The surface this antibody Fv covers is a patch of helices and neighbouring loops on a putative NUDIX family NTP pyrophosphohydrolase from Phenylobacterium. It includes leucine, alanine and proline, several charged side chains, and a loop rich in glycine. Every structure here, and whether each change helps or hurts binding, comes from computation that no measurement has checked.

Target sequence: MSAGKASSGANAGSAGLLVYRRRLDGPQVLLVHPGGPFWRGKELRAWSFPKGRIRQWEQPLAAARREFGEETGLEVDGPFLPLSPVRRSGGGLTFCWMTEADLDLSKARSNTFELMDRRGAPRSLPEIDAYEYCDAELALARIHKSLLPVLDEALRHLGVGPGRPVSGT

Starting design: VH: EVQLVESGAEVVKPGASVKMSCKASGYTFTKHSIHWIKQTPGQGLEWIGAIFPKNGRTSYTQKFKVKATLTSDKSSSTAYMQLSSLTSEDSAVYFCARLFNKLTGQIAYWGQGTSVTVSS VL: DIVMTQSPASLTVSLGQRATISCRASKSLSDSGSDDVHWYQQRPGQPPKLLIYLDLLLNSGVPARFNGSGSGTDFTLNIHPVEEEDAATYYCQHYSGGPVTFGSGTKLEIK

Predicted starting complex, target first:
Amino acid sequence: MSAGKASSGANAGSAGLLVYRRRLDGPQVLLVHPGGPFWRGKELRAWSFPKGRIRQWEQPLAAARREFGEETGLEVDGPFLPLSPVRRSGGGLTFCWMTEADLDLSKARSNTFELMDRRGAPRSLPEIDAYEYCDAELALARIHKSLLPVLDEALRHLGVGPGRPVSGT
Amino acid sequence: EVQLVESGAEVVKPGASVKMSCKASGYTFTKHSIHWIKQTPGQGLEWIGAIFPKNGRTSYTQKFKVKATLTSDKSSSTAYMQLSSLTSEDSAVYFCARLFNKLTGQIAYWGQGTSVTVSS
Amino acid sequence: DIVMTQSPASLTVSLGQRATISCRASKSLSDSGSDDVHWYQQRPGQPPKLLIYLDLLLNSGVPARFNGSGSGTDFTLNIHPVEEEDAATYYCQHYSGGPVTFGSGTKLEIK
């Protein structure tokens, strides 16, 4: 059974898109940095790719595309290559796809969330406060540890891994 | 493919110096540091230091700052380590190595090792 | 700075059983912005070989019976089922942007 079918009810899941582009010196992957004070100033193991909760009766790829749109304000058309799901710390799976797109990040805009400060006043903050195409070395250093297996699999599809040259130099 | 080929075994007398080499191929030599690691029987692996060939900058563990001198030659894609004032404690196998990812530090490429024996 | 301590220093495991090797950092690696540990296998007369990187990722060609895990100060390499070819010394390693720090090593023997 392919990994792409949403669980309902007892096994909440997430879905995400890993967007990449090709450059002469190797592939780059689009990573995003979470907004809010907890993550401010944290670079290593703090970045992610756009992802979020799968809604009831929503197909995982549809959820991945919806979350990408919500968190970036941008669209990707595919084709989409499925990646192996990873286990979430709170239970359930994260389903992931990769697709090629060279997006204009100057047009990226994040949805927002509310956070109460210690005095109980609401603050509206962006879900994502930075967007960057990262080369493989930087992506492996920045991405949250729980997503490392997804990123590693994506990079292997792009010809990157220990013991293999990233570029022909 | 990335390869690191080290110079051959050395037998030297106490008080002498030895200079070993590490010839790199399969990648752009100036883009990656060369690291040096000492291995003695029973004591495992010990990092000596590294050299970045693009600009010649070096870094050493405190223990080796006087003992070891790292240099490189861009034209031959070769890194060198000289060990001075040798004693029996310097008898070891010395590896050159290159990281795969300079930000996370996994060592994917190792030379075959240069054995140094200090005997009187 | 950071000292990586491995335990046990040696262990003997029956063919087909589980080997568990621990690596402990003297302080949390997360404070340096990375808590990543790499694992190496070294057979006698050979250079070390990268086995697991970034705590949990298998290097190319490494069989799935090797499994890495851990965070903070405590990291573990598991081998299950153990095979004869696994007789070797295993090292953990951390990198802090300059110095490379190796664990003390664990010799695995198969009986």

Numbering runs sequentially along each chain. Binder residues are marked heavy or light, and all others belong to the target. Each trial mutates the baseline, the best design so far, which is initially the starting design.

What happens when light S32W puts a large aromatic ring into CDR-L1?

Prediction: The variant is expected to be a weaker binder than the baseline. Light S32 has no lasting contact with the target, and the model cannot place the mutant reliably, so the contacts leave the loss unexplained.

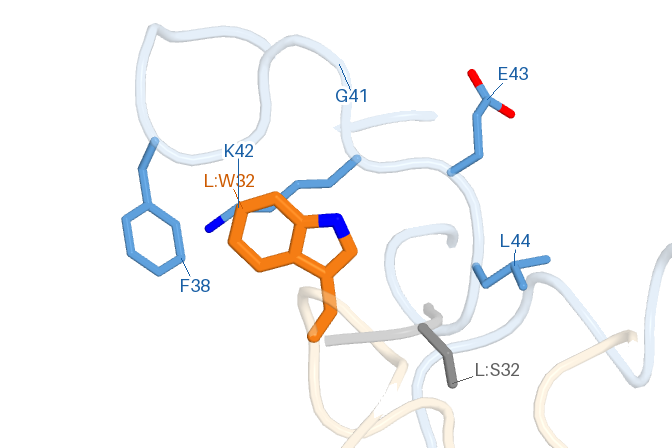
Light S32W laid onto the baseline pose, with the old side chain in gray, the new one in orange, and target residues including F38, K42 and L44 in blue. Each close-up shows one of several predicted models, with close polar atoms joined by dashes; the text follows the consensus of the predictions, so the two can differ.

What about heavy L103G, which removes a side chain from CDR-H3?

Prediction: It comes out far behind. Heavy L103 rests against L138 and A141, whereas the mutant has no dependable binding pose. Glycine probably gives up that hydrophobic packing and loosens the loop as well.

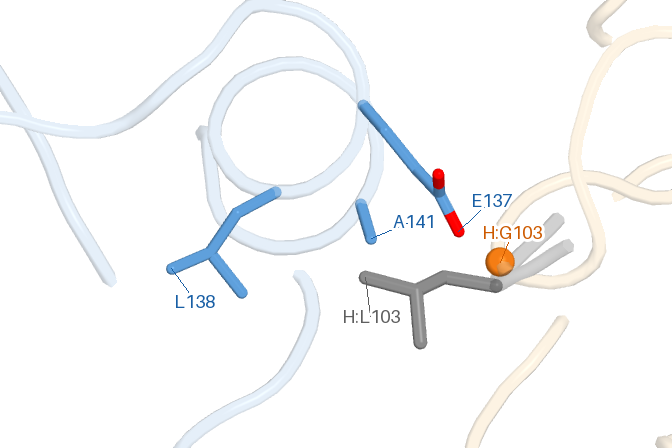
Heavy L103G beside E137, L138 and A141.

How does light L58F, an exchange of hydrophobic residues in CDR-L2, fare?

Prediction: Binding is much less likely, by the model. Light L58 hydrogen-bonds to R156 through its backbone, and the mutant's placement is uncertain. Phenylalanine has the same backbone groups, so that contact alone does not account for the drop.

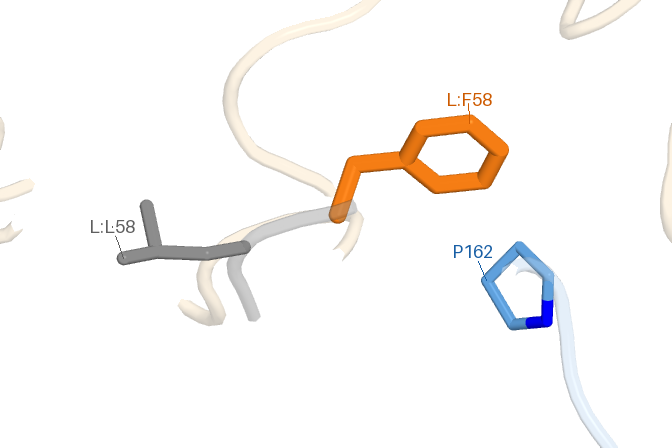
Light L58F shown with P162.

Suppose heavy Y27R, heavy L103F and heavy T104P are made together?

Prediction: The combination is far inferior by the score. In the baseline, heavy Y27 has no steady partner, heavy L103 meets L138 and A141, and heavy T104 also touches A141. No trustworthy complex emerges afterward. A bulkier ring or a backbone constrained by proline could spoil the fit of CDR-H3, but this trial cannot separate the mutations.

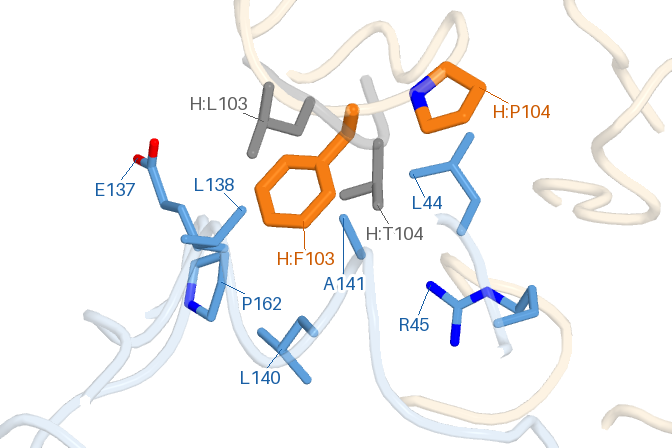
Heavy L103F and heavy T104P with target residues including E137, L138, L140 and A141.

Where do heavy N101Q, light L54I and light L57A take the design?

Prediction: A much weaker binder is expected. Heavy N101 lies against E137 and hydrogen-bonds to its backbone. Light L54 covers L140 and L148, while light L57 covers L148, P149 and D152. The variant's pose is unresolved. A longer amide may misalign the hydrogen bond, and rebranching or shortening the leucines may leave gaps, though no single cause is isolated.

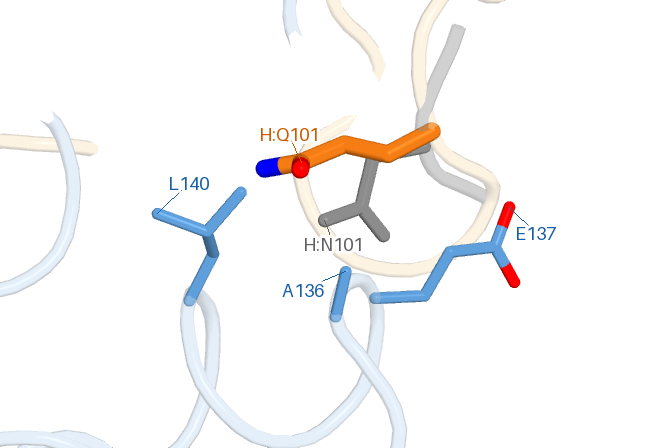
Heavy N101Q laid onto the baseline pose, near A136, E137 and L140.

What follows from a more polar set, heavy T104R, light L54S and light L58R?

Prediction: This variant comes out behind the baseline. The original residues supply, respectively, contact with A141, packing against L140 and L148, and the backbone bond to R156. Their replacements cannot be located with confidence. Serine would seem a poor partner for the target's leucines, but either arginine could also be responsible.

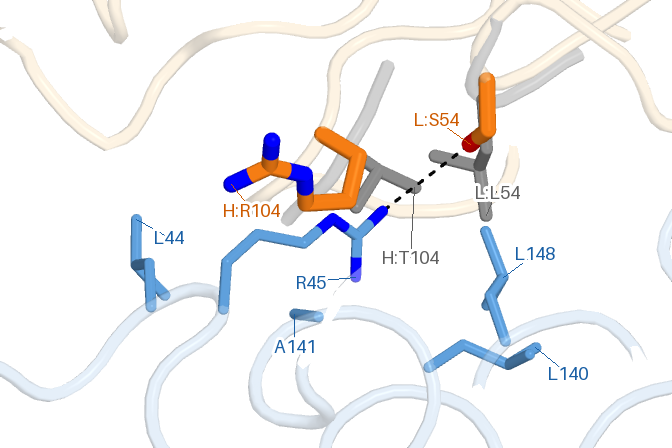
Heavy T104R and light L54S with target residues including R45, L140, A141 and L148.

How does the model respond to light Y53L, a framework mutation?

Prediction: By the model, the mutant is far less likely to bind. Light Y53 does two jobs, hydrogen-bonding to D152 and leaning on P162. With leucine, no convincing pose is found. Leucine has neither a hydroxyl nor a flat ring, which plausibly makes it less suited to bridging an acid and a proline.

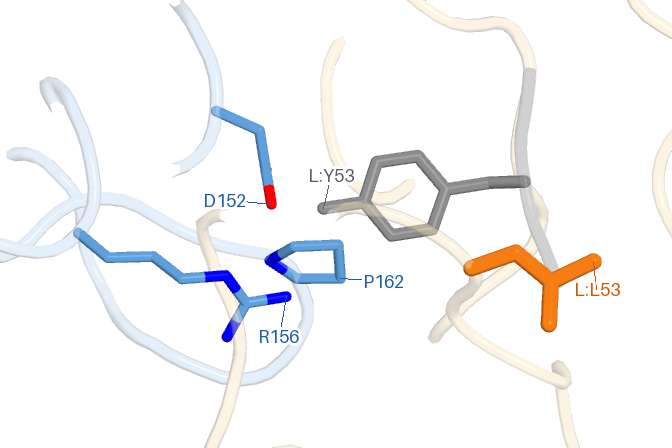
Light Y53L laid onto the baseline pose, with D152, R156 and P162.

And if heavy T104A is the only mutation?

Prediction: The score puts it far below the baseline. Heavy T104 sits against A141, and the alanine variant does not settle into a reliable complex. Opposite so small a target side chain, the binder may need threonine's extra volume to close the gap.

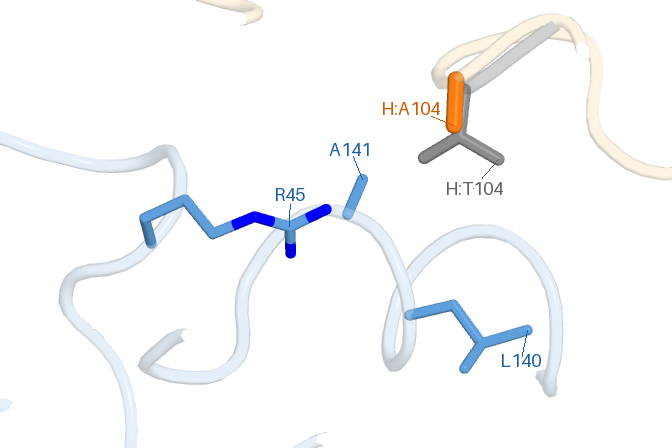
Heavy T104A near R45, L140 and A141.

What is the effect of combining heavy F100N, heavy L103P and light L56Q?

Prediction: Together they are expected to make a far weaker binder. Heavy F100 lies on G161 and P162, heavy L103 on L138 and A141, and light L56 on P149. The mutant's arrangement is uncertain. Polar amides in place of nonpolar groups, or a proline that reshapes the loop, could each contribute. The starting design remains the baseline.

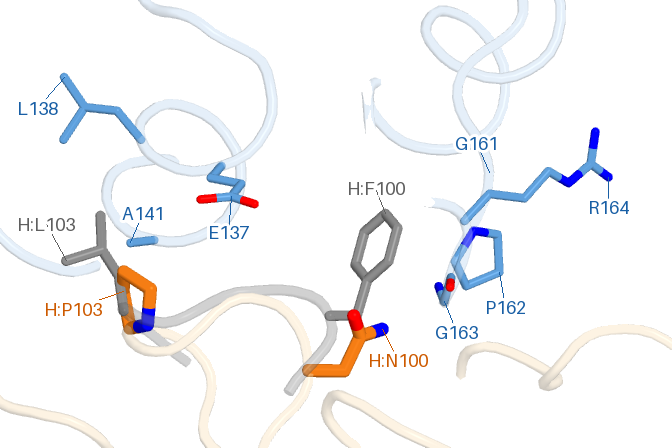
Heavy L103P and heavy F100N with target residues including L138, A141, G161 and P162.

What is the effect of heavy F100W together with light S32W and light S96D?

Prediction: This design comes out far ahead and becomes the baseline, carrying all three mutations forward. Where heavy F100 reaches G161 and P162, heavy W100 also reaches L140 and V160 and hydrogen-bonds to the G161 backbone. Tryptophan offers a broader ring and an NH donor, both useful against a glycine-containing loop with accessible backbone. Elsewhere, heavy A108 and light L50 now meet P162, and light N59 hydrogen-bonds to the G163 backbone.

Light W32 only grazes L44, and light position 96 makes no steady contact as either serine or aspartate. The contacts suggest a role for heavy W100, but the gain belongs to the set, which includes a mutation that scored worse alone.

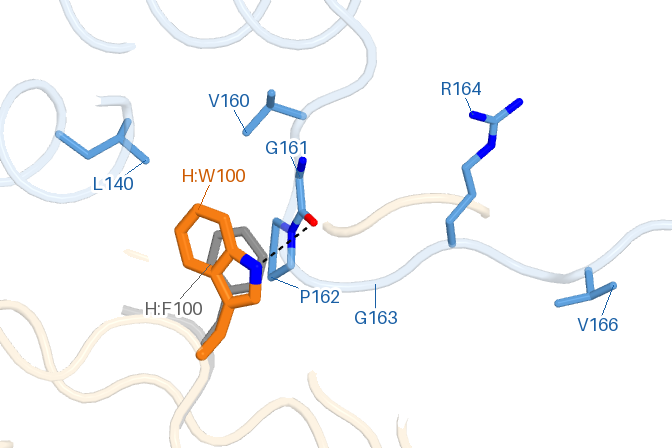
Heavy F100W with target residues including L140, V160, G161 and P162.

Against this baseline, how do heavy Y109S, light Y53L and light D55L compare?

Prediction: They are inferior by the score and are dropped. Heavy S109 loses the tyrosine's faint contact with P162. Light L53 still touches P162 but has no hydrogen bond to D152, and light L55 still touches K145 but forms no salt bridge. Heavy R98 gains a hydrogen bond to the P162 backbone, while light N59 loses its bond to G163. Packing alone seems not to replace the polar pairings, although the individual costs are unknown.

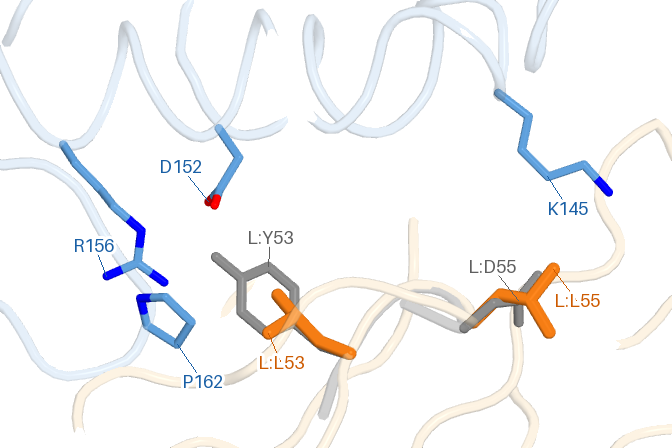
Light Y53L and light D55L with K145, D152, R156 and P162.

What if heavy W100I trades the ring for a branched aliphatic side chain?

Prediction: Much weaker binding is expected, so the tryptophan stays. Heavy W100 spans L140, V160, G161 and P162, whereas the isoleucine variant has no clear placement. Isoleucine is smaller, and its side chain cannot hydrogen-bond to G161, which suggests that this position needs more than hydrophobicity.

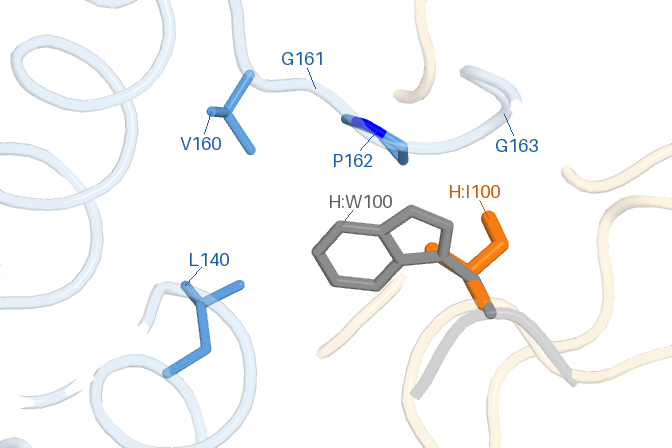
Heavy W100I beside L140, V160, G161, P162 and G163.

What does light D36N do by taking a charge out of CDR-L1?

Prediction: The mutant is more likely to bind, by the model, and becomes the baseline. The salt bridge from light D36 to R45 turns into a hydrogen bond from light N36, and light W32 gains packing against W39 and R45. A neutral amide of similar size may keep the arginine engaged while letting it lie against the tryptophan. A salt bridge is therefore not automatically the preferred pairing.

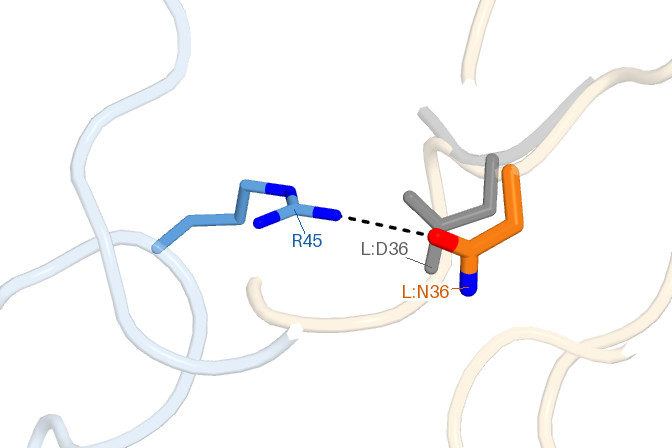
Light D36N next to R45.

Does heavy L99E, which adds a charge to CDR-H3, make a difference?

Prediction: It comes out about level with the baseline and is not adopted. Neither leucine nor glutamate keeps a contact with the target here, which may be why the exchange matters so little.

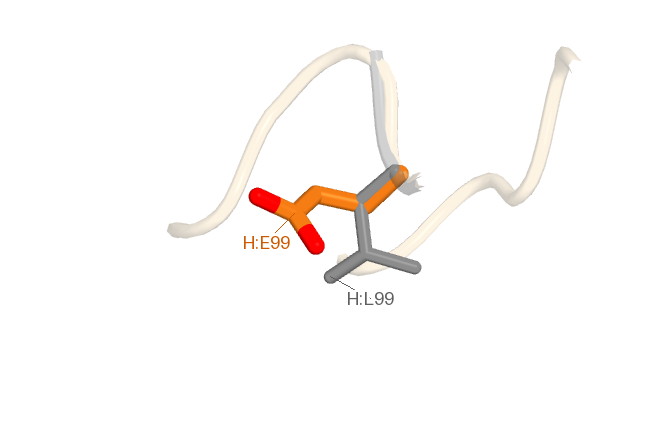
Heavy L99E, with no target residue near enough to draw.

The best design overall carries heavy F100W, light S32W, light D36N and light S96D. It is expected to be a far stronger binder than the starting design, and its interface is modelled with confidence.

Final design: VH: EVQLVESGAEVVKPGASVKMSCKASGYTFTKHSIHWIKQTPGQGLEWIGAIFPKNGRTSYTQKFKVKATLTSDKSSSTAYMQLSSLTSEDSAVYFCARLWNKLTGQIAYWGQGTSVTVSS VL: DIVMTQSPASLTVSLGQRATISCRASKSLSDWGSDNVHWYQQRPGQPPKLLIYLDLLLNSGVPARFNGSGSGTDFTLNIHPVEEEDAATYYCQHYDGGPVTFGSGTKLEIK

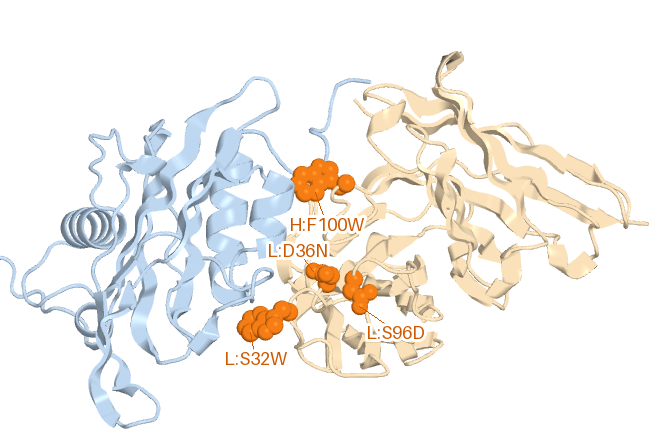
The whole final complex, with the target in pale blue, the binder in pale orange, and side chains that differ from the start as orange spheres.

So what does this target want from a binder? The predictions favor a broad aromatic side chain with a hydrogen-bond donor at heavy 100, reaching from L140 to the loop at V160 through P162. Along the helix bearing E137, L138 and A141, they favor keeping leucine at heavy 103 and threonine at heavy 104. Heavy N101 and the leucines at light 54, 56 and 57 also appear worth keeping, though they are changed only in combinations.

Among the polar contacts, the predictions favor tyrosine at light 53 for D152, a neutral amide at light 36 for R45 and, less certainly, aspartate at light 55 for K145. Light W32 lies against W39, K42 and R45 in the final design, but is unfavorable as a lone addition to the starting design. The predictions argue against shrinking the contacting side chains of CDR-H3, placing phenylalanine at light 58, or replacing the partners of D152 and K145 with leucine.